A glutamate on a helix of CutA, the periplasmic divalent cation tolerance protein from Thermodesulfobacteriaceae, sat amid serine, histidine and arginine side chains from the starting antibody Fv. Just past it, the helix gave way to a loop with exposed backbone.

Target: MSGEVVLLYVTAGSQEEALKIAKTLVEERLCACVNVFPEISSIYWWEGKVQEDREAVLLVKTRREFAEKVKSRILEIHSYTCPCILEIPVIGGHEAFIDWILMETRSS

Starting antibody: VH: EVQLQQSGPELVKPGASVKMSCKASGYDFTLSSIHWVKQKPGQGLEWIGFILPSIGDTKYNEKFKGKATLTSDKSSSTAYMELSSLTSKDSAVYYCARRDLWGKGLDYWGQGTTLTVSS VL: DVLMTQTPLSLPVSLGDQASISCRSSQSVSFHNLPGDVEWYLQKPGQSPKLLIYKTSNRASGVPDRFSGSGSGTDFTLKISRVEAEDLGVYYCFQKAGNTRTFGGGTKLEIK

Here is the predicted structure of the unmutated complex.
Amino acid sequence: MSGEVVLLYVTAGSQEEALKIAKTLVEERLCACVNVFPEISSIYWWEGKVQEDREAVLLVKTRREFAEKVKSRILEIHSYTCPCILEIPVIGGHEAFIDWILMETRSS
Amino acid sequence: EVQLQQSGPELVKPGASVKMSCKASGYDFTLSSIHWVKQKPGQGLEWIGFILPSIGDTKYNEKFKGKATLTSDKSSSTAYMELSSLTSKDSAVYYCARRDLWGKGLDYWGQGTTLTVSS
Amino acid sequence: DVLMTQTPLSLPVSLGDQASISCRSSQSVSFHNLPGDVEWYLQKPGQSPKLLIYKTSNRASGVPDRFSGSGSGTDFTLKISRVEAEDLGVYYCFQKAGNTRTFGGGTKLEIK
């Protein structure tokens, strides 16, 4: 049931922040797991200039129906007021892993 | 129904510490944040900080770092705030309030705990 | 250090009047810190604050539709289309600023 799973692509200011967000989401059963990438280069336009920052990335694996709760929870605890939070549909994958995500995020 | 029941009034001497409580009921305590707010008599609201009961993580208004310590106990669904090195400037009503997972505001507030610091 | 400047500090009205309360954030704008939404709270004498508006314009449960919130960037407004006696009290705006939150100084809505 791949259509019932999504990834959330999230950036954070540091690995430390990303790990705190990840642990919060997993402890609260808002997702099955989070991959944290400790450092990326972010390159973007801002006020007519190309900027370069160092950030961390979270990939949040969760049930599609939890996506809005996950976004809201991240927005509350994130140090950015406008963090990157992008929902990416999962169109397929290893069935047992998809089933595991759904089992770990079932409604109580 | 959601309720936040705060501990009763405190009368303490300068230099002491006090620990007040906020007991939550009617919802899953671990799926919220608990915010603390100060209000001196006749004055406005001042945000102190919040705690995430799920993992115990906290954020503080810089003004209250070193003054306030936020903790919680999942098993009793209770949040705590300890205020240290009390002075008369700490005399106020202190509120707890929750924010749920839906990102709505601080939708339920406790009744407030009055702290009086006098010699 | 973000300041939420509310105006006016006191707003005398007659019952049935329209009321408007402004809140301005001093938050610096950057790519990661675009000004966030505000919430509005009403505190009646002797009571805890009560949520009126969240996410700038959404009414909380049980809040009459005579209350409306608006704004963007650093400027936010709460309007009451027809003031009733139960609306009297002190109004506060509230905004997230990075790792902190800030209340405005308050606006007392009172009878002329």
């Amino acid at each position: 049931m791949s259509g019932e799973v999504v990834l959330l692509y999230v950036t954070a200011g540091s690995q430390e922040e990303a790990l705190k967000i990840a642990k919060t989401l997993v402890e609260e059963r808002l997702c099955a797991c989070v991959n944290v990438f400790p450092e990326i280069s972010s390159i973007y336009w801002w006020e007519g200039k190309v900027q370069e920052d160092r950030e961390a990335v979270l990939l949040v694996k969760t049930r599609r129906e939890f996506a809005e709760k996950v976004k809201s929870r991240i927005l509350e605890i994130h140090s950015y007021t406008c963090p990157c939070i992008l929902e990416i549909p999962v169109i397929g994958g290893h069935e047992a892993f998809i089933d595991w995500i759904l089992m770990e995020t079932r409604s109580s | 129904e959601v309720q936040l029941q705060q501990s009763g009034p405190e009368l303490v001497k300068p230099g002491a510490s006090v620990k007040m409580s906020c007991k939550a009921s009617g919802y899953d305590f671990t799926l919220s944040s608990i915010h603390w707010v100060k209000q001196k008599p006749g004055q406005g609201l001042e945000w102190i900080g919040f705690i995430l009961p799920s993992i115990g993580d906290t954020k503080y208004n810089e003004k209250f770092k070193g003054k306030a310590t936020l903790t919680s106990d999942k098993s009793s669904s209770t949040a705590y705030m300890e205020l240290s090195s009390l002075t008369s400037k700490d005399s106020a009503v202190y509120y707890c309030a929750r924010r749920d997972l839906w990102g709505k505001g601080l939708d339920y507030w406790g009744q407030g705990t009055t702290l009086t610091v006098s010699s | 250090d973000v300041l939420m400047t509310q105006t006016p500090l006191s707003l005398p009205v007659s019952l049935g009047d329209q009321a408007s309360i402004s809140c301005r954030s001093s938050q610096s704008v950057s790519f990661h810190n675009l000004p966030g939404d505000v919430e509005w709270y009403l505190q009646k004498p002797g009571q805890s604050p009560k949520l009126l508006i969240y996410k700038t314009s959404n009414r909380a449960s049980g809040v009459p539709d005579r209350f409306s919130g608006s704004g963007s960037g650093t400027d936010f407004t709460l309007k009451i289309s027809r003031v009733e006696a139960e609306d009297l009290g002190v109004y506060y705006c509230f905004q997230k600023a990075g790792n902190t939150r800030t209340f405005g100084g308050g606006t007392k809505l009172e009878i002329k």

All structures and outcomes here were predicted by a model, and none was verified by measurement. HC and LC mark the antibody's heavy and light chains, and residues without either label belong to the target. Numbering runs sequentially along each chain, and the baseline means the best design so far.

## Mutant 1: HC 50, LC 34 and 96

When HC F50Y and LC L34N/K96Q were introduced into the starting design, predicted binding was greatly weakened. In the baseline, LC Lys96 hydrogen-bonded to the backbone of Leu75, His78 and Tyr80, LC Leu34 rested against Cys82, and HC Phe50 grazed Glu76. Lysine's positive charge suits the carbonyls at a helix end, so neutral glutamine may have been a poor substitute, though the mutant could not be placed reliably.

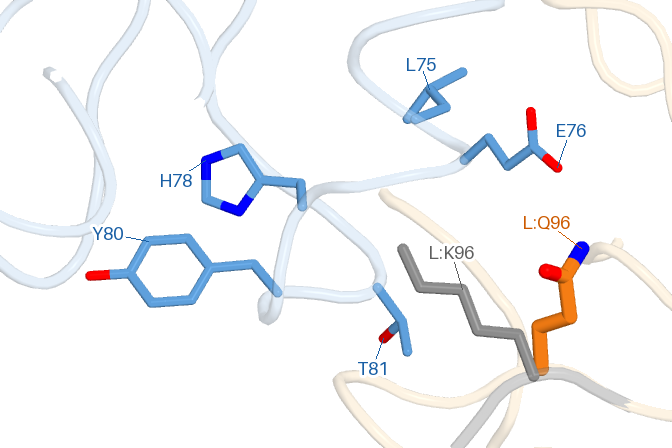
LC K96Q overlaid on the baseline pose, with the old side chain gray, the new one orange, and target residues including Leu75, His78 and Tyr80 blue. Throughout, dashed lines are the polar contacts of just the one model drawn; a bond that most other predictions lack is treated as absent in the text.

## Mutant 2: HC 31 and 99, LC 96

HC L31I/R99G with LC K96Y was worth a look, because it severely impaired modelled binding. HC Arg99 had formed a salt bridge with Glu76, and HC Leu31 had leaned on Glu28. No dependable pose emerged, but removing both positive charges near the helix end was a plausible cause.

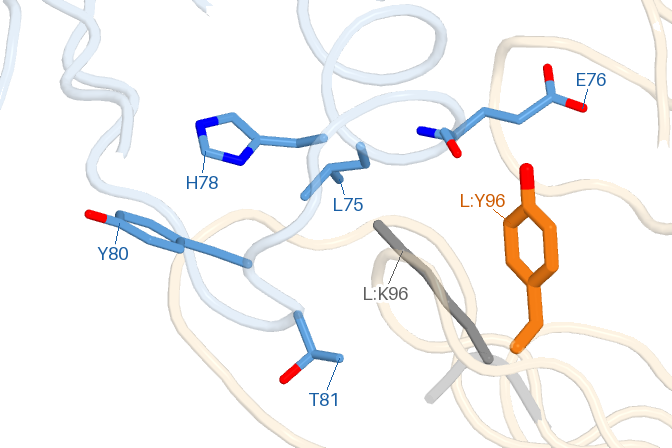
LC K96Y superimposed on the baseline pose near Glu76, His78 and Tyr80.

## Mutant 3: HC 52, 57 and 102

HC L52N/D57P/W102F made predicted binding much weaker. Previously, HC Leu52 touched Ile77, HC Asp57 paired with Lys20, and HC Trp102 lay against Lys69. Proline cannot keep that salt bridge, and the other swaps offered less nonpolar surface, but the mutant's placement was too uncertain to assign blame.

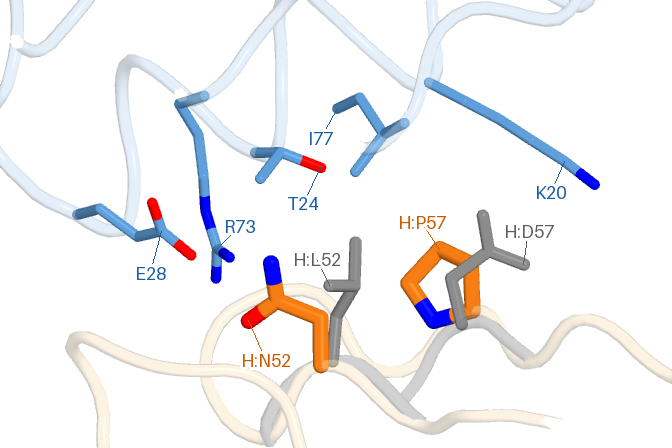
HC L52N/D57P overlaid on the baseline pose beside Lys20, Arg73 and Ile77.

## Mutant 4: HC 55, LC 96

With HC I55F and LC K96M, the modelled complex seemed far more loosely bound and had no trustworthy pose. Methionine approximates lysine's shape but cannot donate its hydrogen bonds to the target backbone. Phenylalanine may also have crowded Thr24 and Glu27, where HC Ile55 had fitted.

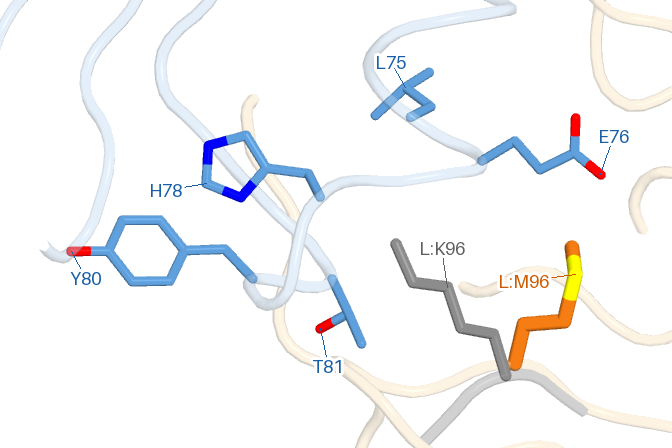
LC K96M laid over the baseline pose near Leu75, His78 and Tyr80.

## Mutant 5: HC 33 and 57

The HC S33D/D57G mutant was predicted to bind much less tightly than the baseline. HC Ser33 had hydrogen-bonded to Glu76, which an aspartate would probably repel, while glycine gave up the salt bridge to Lys20. The new contacts remained uncertain.

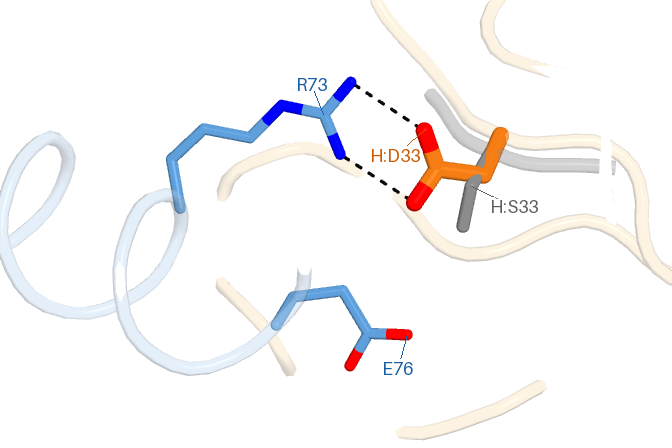
HC S33D with target Arg73 and Glu76.

## Mutant 6: HC 99 and 103, LC 96

When HC R99S/G103K and LC K96I entered the baseline, computed binding fell sharply, leaving no convincing pose. Serine lacked the charge to pair with Glu76, and isoleucine's side chain could not hydrogen-bond to the target backbone. A lysine replacing HC Gly103, which had skimmed Ser72, evidently did not compensate.

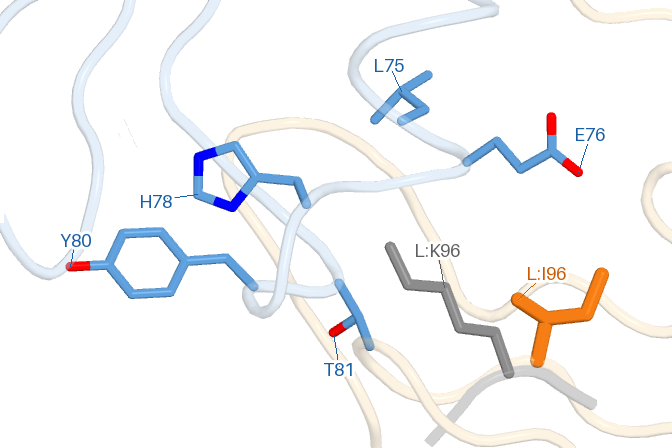
LC K96I superimposed on the baseline pose beside Leu75, His78 and Tyr80.

## Mutant 7: HC 54 and 57

HC S54D/D57N deserved a look, because it badly impaired predicted binding. HC Ser54 had hydrogen-bonded to Glu28, and HC Asp57 had paired with Lys20. The swaps plausibly added repulsion at the glutamate and removed attraction at the lysine, although no reliable structure confirmed this.

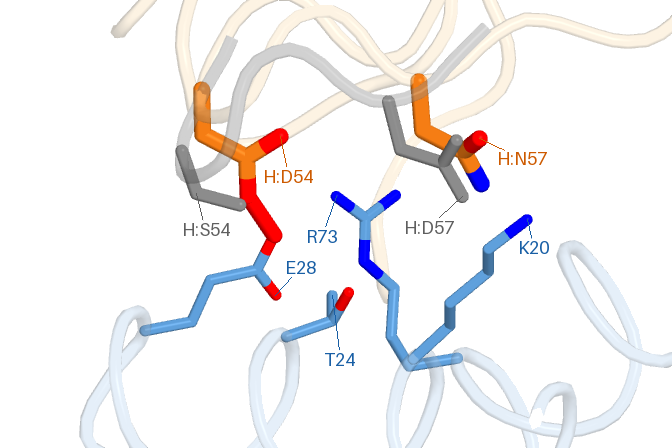
HC S54D/D57N with target Lys20, Thr24 and Glu28.

## Mutant 8: HC 32, LC 31 and 96

HC S32D with LC F31D/K96T made modelled binding weaker. LC Asp31 still met Tyr44 and Trp46, though a carboxylate probably suited those rings less than phenylalanine had. HC Asp32 lost the serine's backbone hydrogen bond to Arg73, and LC Thr96 made no lasting contact. Elsewhere, HC Leu31 picked up a backbone bond to Arg73, but the salt bridge from HC Arg99 to Glu76 disappeared.

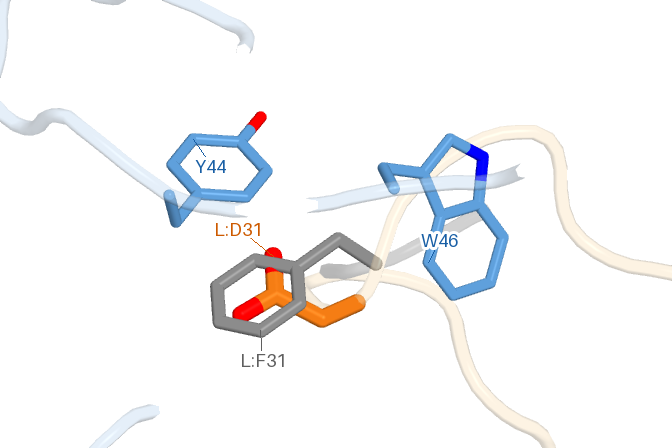
LC F31D with target Tyr44 and Trp46.

## Mutant 9: HC 99, LC 55 and 96

With HC R99A and LC K55L/K96Y, the predicted complex seemed much looser, and its geometry was unresolved. LC Lys55 had only brushed Ser72, so the likelier costs were the Glu76 salt bridge and the hydrogen bonds from LC Lys96.

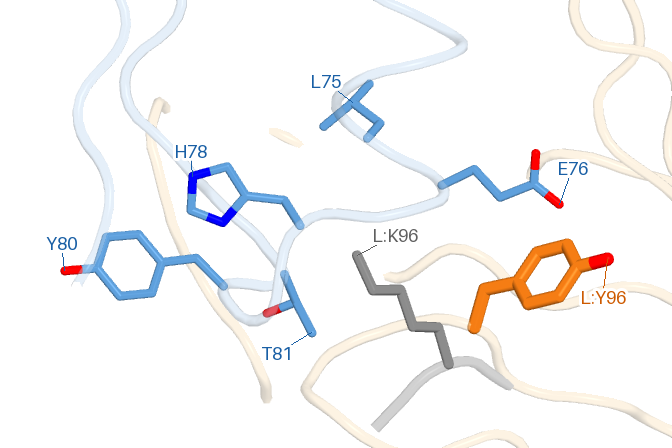
LC K96Y overlaid on the baseline pose near Leu75, His78 and Tyr80.

## Mutant 10: HC 59, LC 36

The mutant carrying HC K59Y and LC G36T was predicted to bind more tightly, and became the baseline. HC Tyr59 traded lysine's hydrogen bond to the Ile77 backbone for packing against Lys20 and Ile77. LC Thr36 reached Thr81, where glycine had made no steady contact. Added surface contact may have helped, but neighbours changed too: HC Phe50 settled against Glu76, and HC Leu52 moved from Ile77 to Arg73.

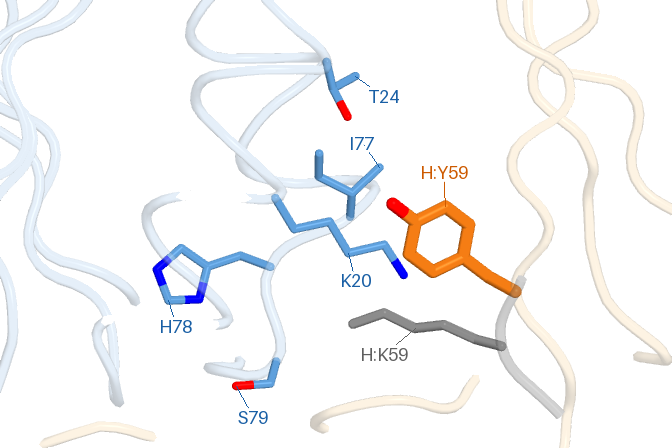
HC K59Y with target Lys20, Thr24 and Ile77.

## Mutant 11: HC 52 and 101, LC 98

When HC L52F/L101F and LC G98F were introduced, predicted binding was greatly weakened. HC Leu101 had nestled among Leu30, Lys69 and Arg73, HC Leu52 had touched Arg73, and the LC Gly98 backbone had hydrogen-bonded to Thr81. The rings may have been too bulky, though there was no credible pose to check.

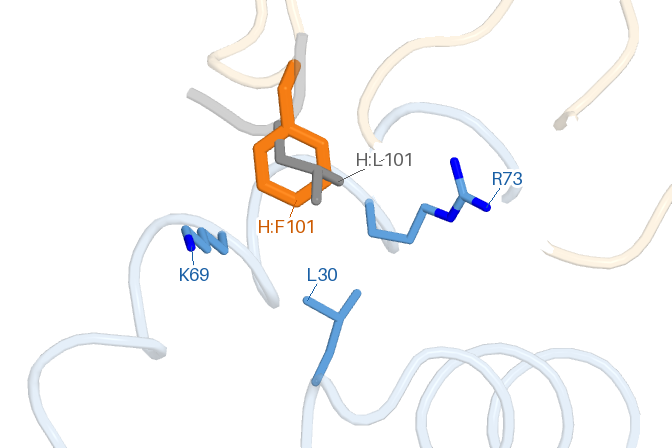
HC L101F with target Leu30, Lys69 and Arg73.

## Mutant 12: LC 33 and 34

LC N33Q/L34R was worth a look, because it improved computed binding, and both swaps were carried forward. LC Gln33 kept asparagine's hydrogen bonds to Thr81, added a bond to the Ser79 backbone and lay against Tyr80, perhaps thanks to its longer reach. LC Arg34 touched Trp46 and Cys82 as leucine had, a reminder that arginine also offers packing surface.

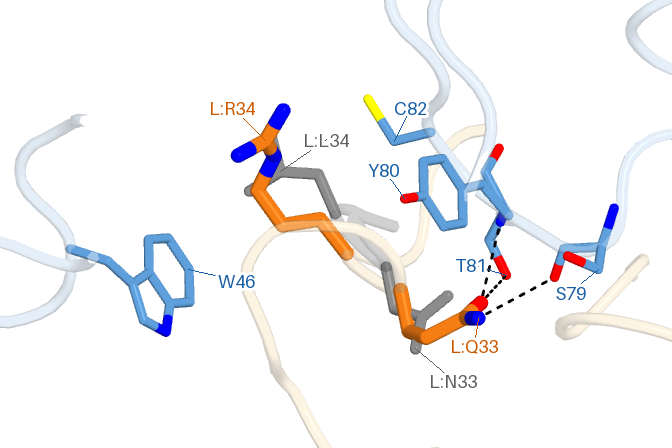
LC N33Q/L34R with target Trp46 and Ser79 through Cys82.

## Mutant 13: HC 59, LC 29

HC Y59K with LC V29T made predicted binding essentially no different, so the baseline stayed. The restored HC Lys59 exchanged tyrosine's packing for its old bond to the Ile77 backbone. LC Thr29 made a backbone hydrogen bond with Trp46, where valine had packed. Either the swaps offset each other or neither mattered much.

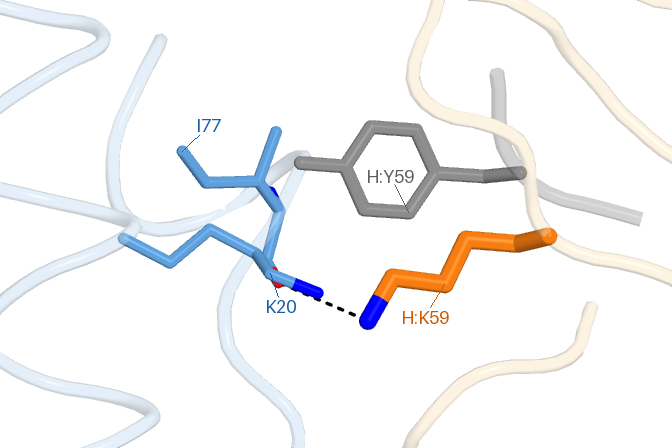
HC Y59K with target Lys20 and Ile77.

## Mutant 14: HC 52 and 99, LC 34

With HC L52K/R99G and LC R34Q, the modelled complex seemed far more loosely bound. The antibody shifted: HC Lys52 met Thr81 instead of Arg73, and LC Gln34 left Trp46 and Cys82 to graze Lys20. Glu76 lost its salt bridge and its hydrogen bonds from HC Ser33 and HC His35, suggesting that HC Arg99 had helped hold the orientation.

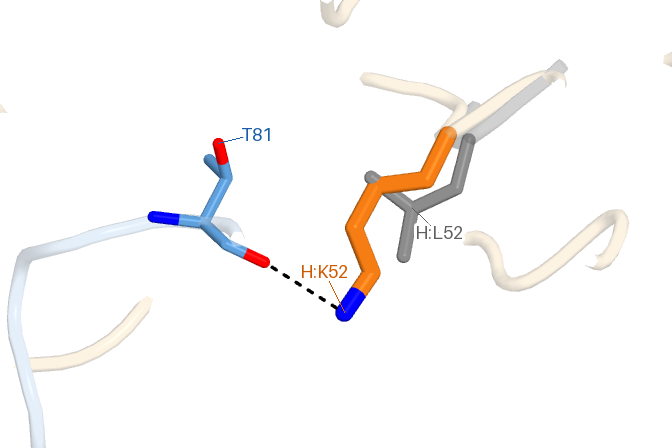
HC L52K near Thr81, with the old binder laid onto the new pose.

## Mutant 15: LC 36 and 96

The LC T36N/K96M mutant was predicted to bind much less tightly than the baseline. LC Thr36 had by now rested on Cys82, while LC Lys96 bonded to the backbone of His78 and Tyr80. The pose was uncertain, but losing lysine's charged tip was again a likely cost.

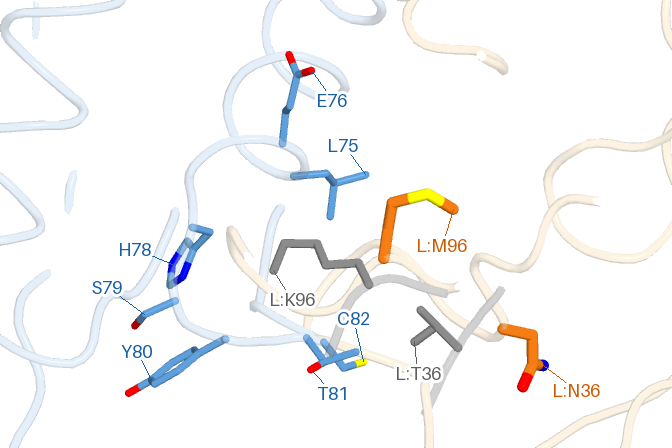
LC T36N/K96M overlaid on the baseline pose near His78, Tyr80 and Cys82.

## Mutant 16: HC 100, 102 and 104

When HC D100P/W102D/K104Y was introduced, predicted binding improved, giving a new baseline. HC Asp102 only brushed Lys69, where tryptophan had packed. HC Pro100 and HC Tyr104 skimmed Ser72 and Glu68, respectively, from positions that had lacked steady contacts. These light touches did not explain the gain, though loop stiffening by proline or attraction between aspartate and Lys69 may have contributed.

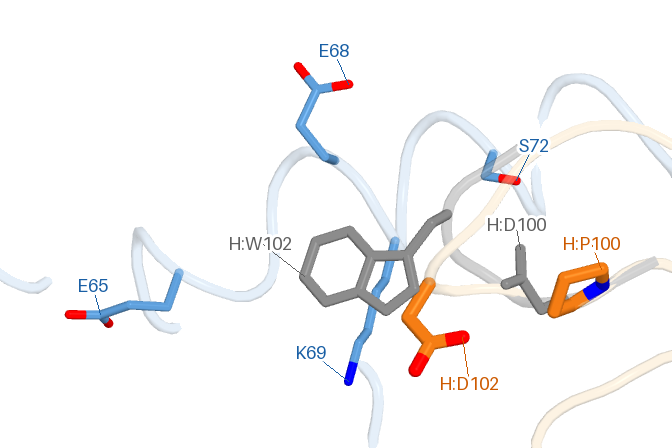
HC D100P/W102D with target Glu68, Lys69 and Ser72.

## Mutant 17: HC 59 and 99

HC Y59F/R99V merited a look, because it severely impaired modelled binding. HC Phe59 preserved tyrosine's contacts with Lys20 and Ile77, whereas HC Val99 scarcely reached Glu76. That pointed to the loss of arginine's salt bridge and packing, although the swap was not tested alone.

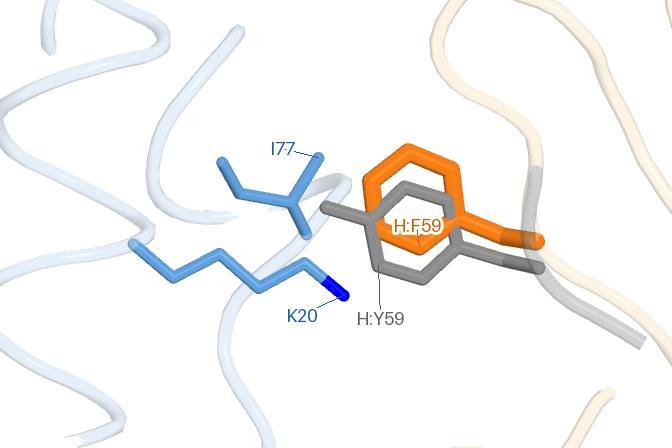
HC Y59F with target Lys20 and Ile77.

## Mutant 18: HC 52 and 101, LC 98

HC L52D/L101E with LC G98A made predicted binding much weaker, with no reliable pose. Acids might seem natural partners for Lys69 and Arg73, but the leucines had probably fitted against those residues' hydrocarbon stems, with Leu30 alongside. Alanine may also have disturbed the backbone bond from LC Gly98 to Thr81.

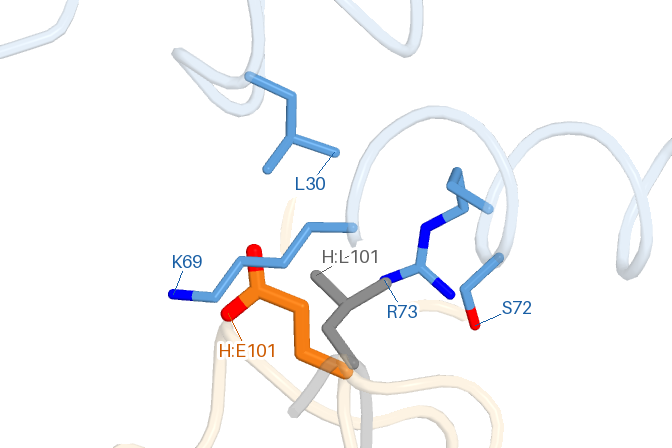
HC L101E superimposed on the baseline pose near Leu30, Lys69 and Arg73.

## What CutA wanted from a binder

The best design was mutant 16, which carried HC K59Y/D100P/W102D/K104Y and LC N33Q/L34R/G36T. It had a confidently modelled interface and was predicted to bind far better than the start.

Final antibody: VH: EVQLQQSGPELVKPGASVKMSCKASGYDFTLSSIHWVKQKPGQGLEWIGFILPSIGDTYYNEKFKGKATLTSDKSSSTAYMELSSLTSKDSAVYYCARRPLDGYGLDYWGQGTTLTVSS VL: DVLMTQTPLSLPVSLGDQASISCRSSQSVSFHQRPTDVEWYLQKPGQSPKLLIYKTSNRASGVPDRFSGSGSGTDFTLKISRVEAEDLGVYYCFQKAGNTRTFGGGTKLEIK

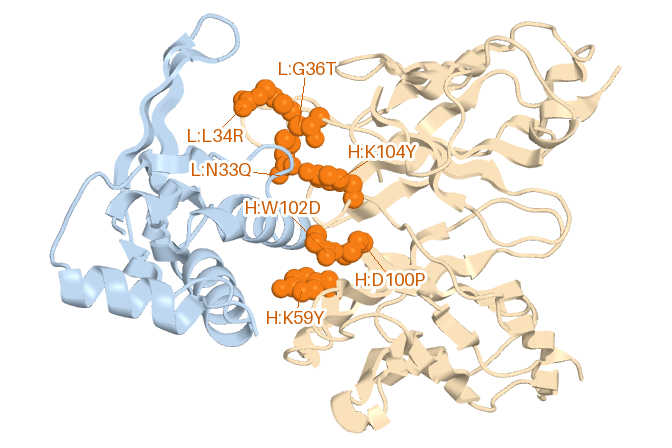
The final complex, with CutA pale blue, the antibody pale orange and side chains that differ from the start as orange spheres.

Because swaps always came in groups, preferences at single positions remained inferences. The predictions favored surrounding Glu76 with a positive charge at HC Arg99 and hydrogen-bond donors at HC Ser33 and HC His35. They also favored bonds to the adjoining loop's backbone, from the charged LC Lys96, the long polar LC Gln33 and the main chain of LC His32.

Around that core, the favored design placed aliphatic side chains against the helices through HC Leu52, HC Ile55 and HC Leu101, and the aromatic LC Phe31 against Tyr44 and Trp46. HC 59 appeared to accept tyrosine or lysine. The predictions argued against replacing HC Arg99, LC Lys96 or the Lys20 partner HC Asp57, against enlarging LC Gly98, against rings or acids at HC 52 and 101, and against facing Glu28 or Glu76 with another negative charge.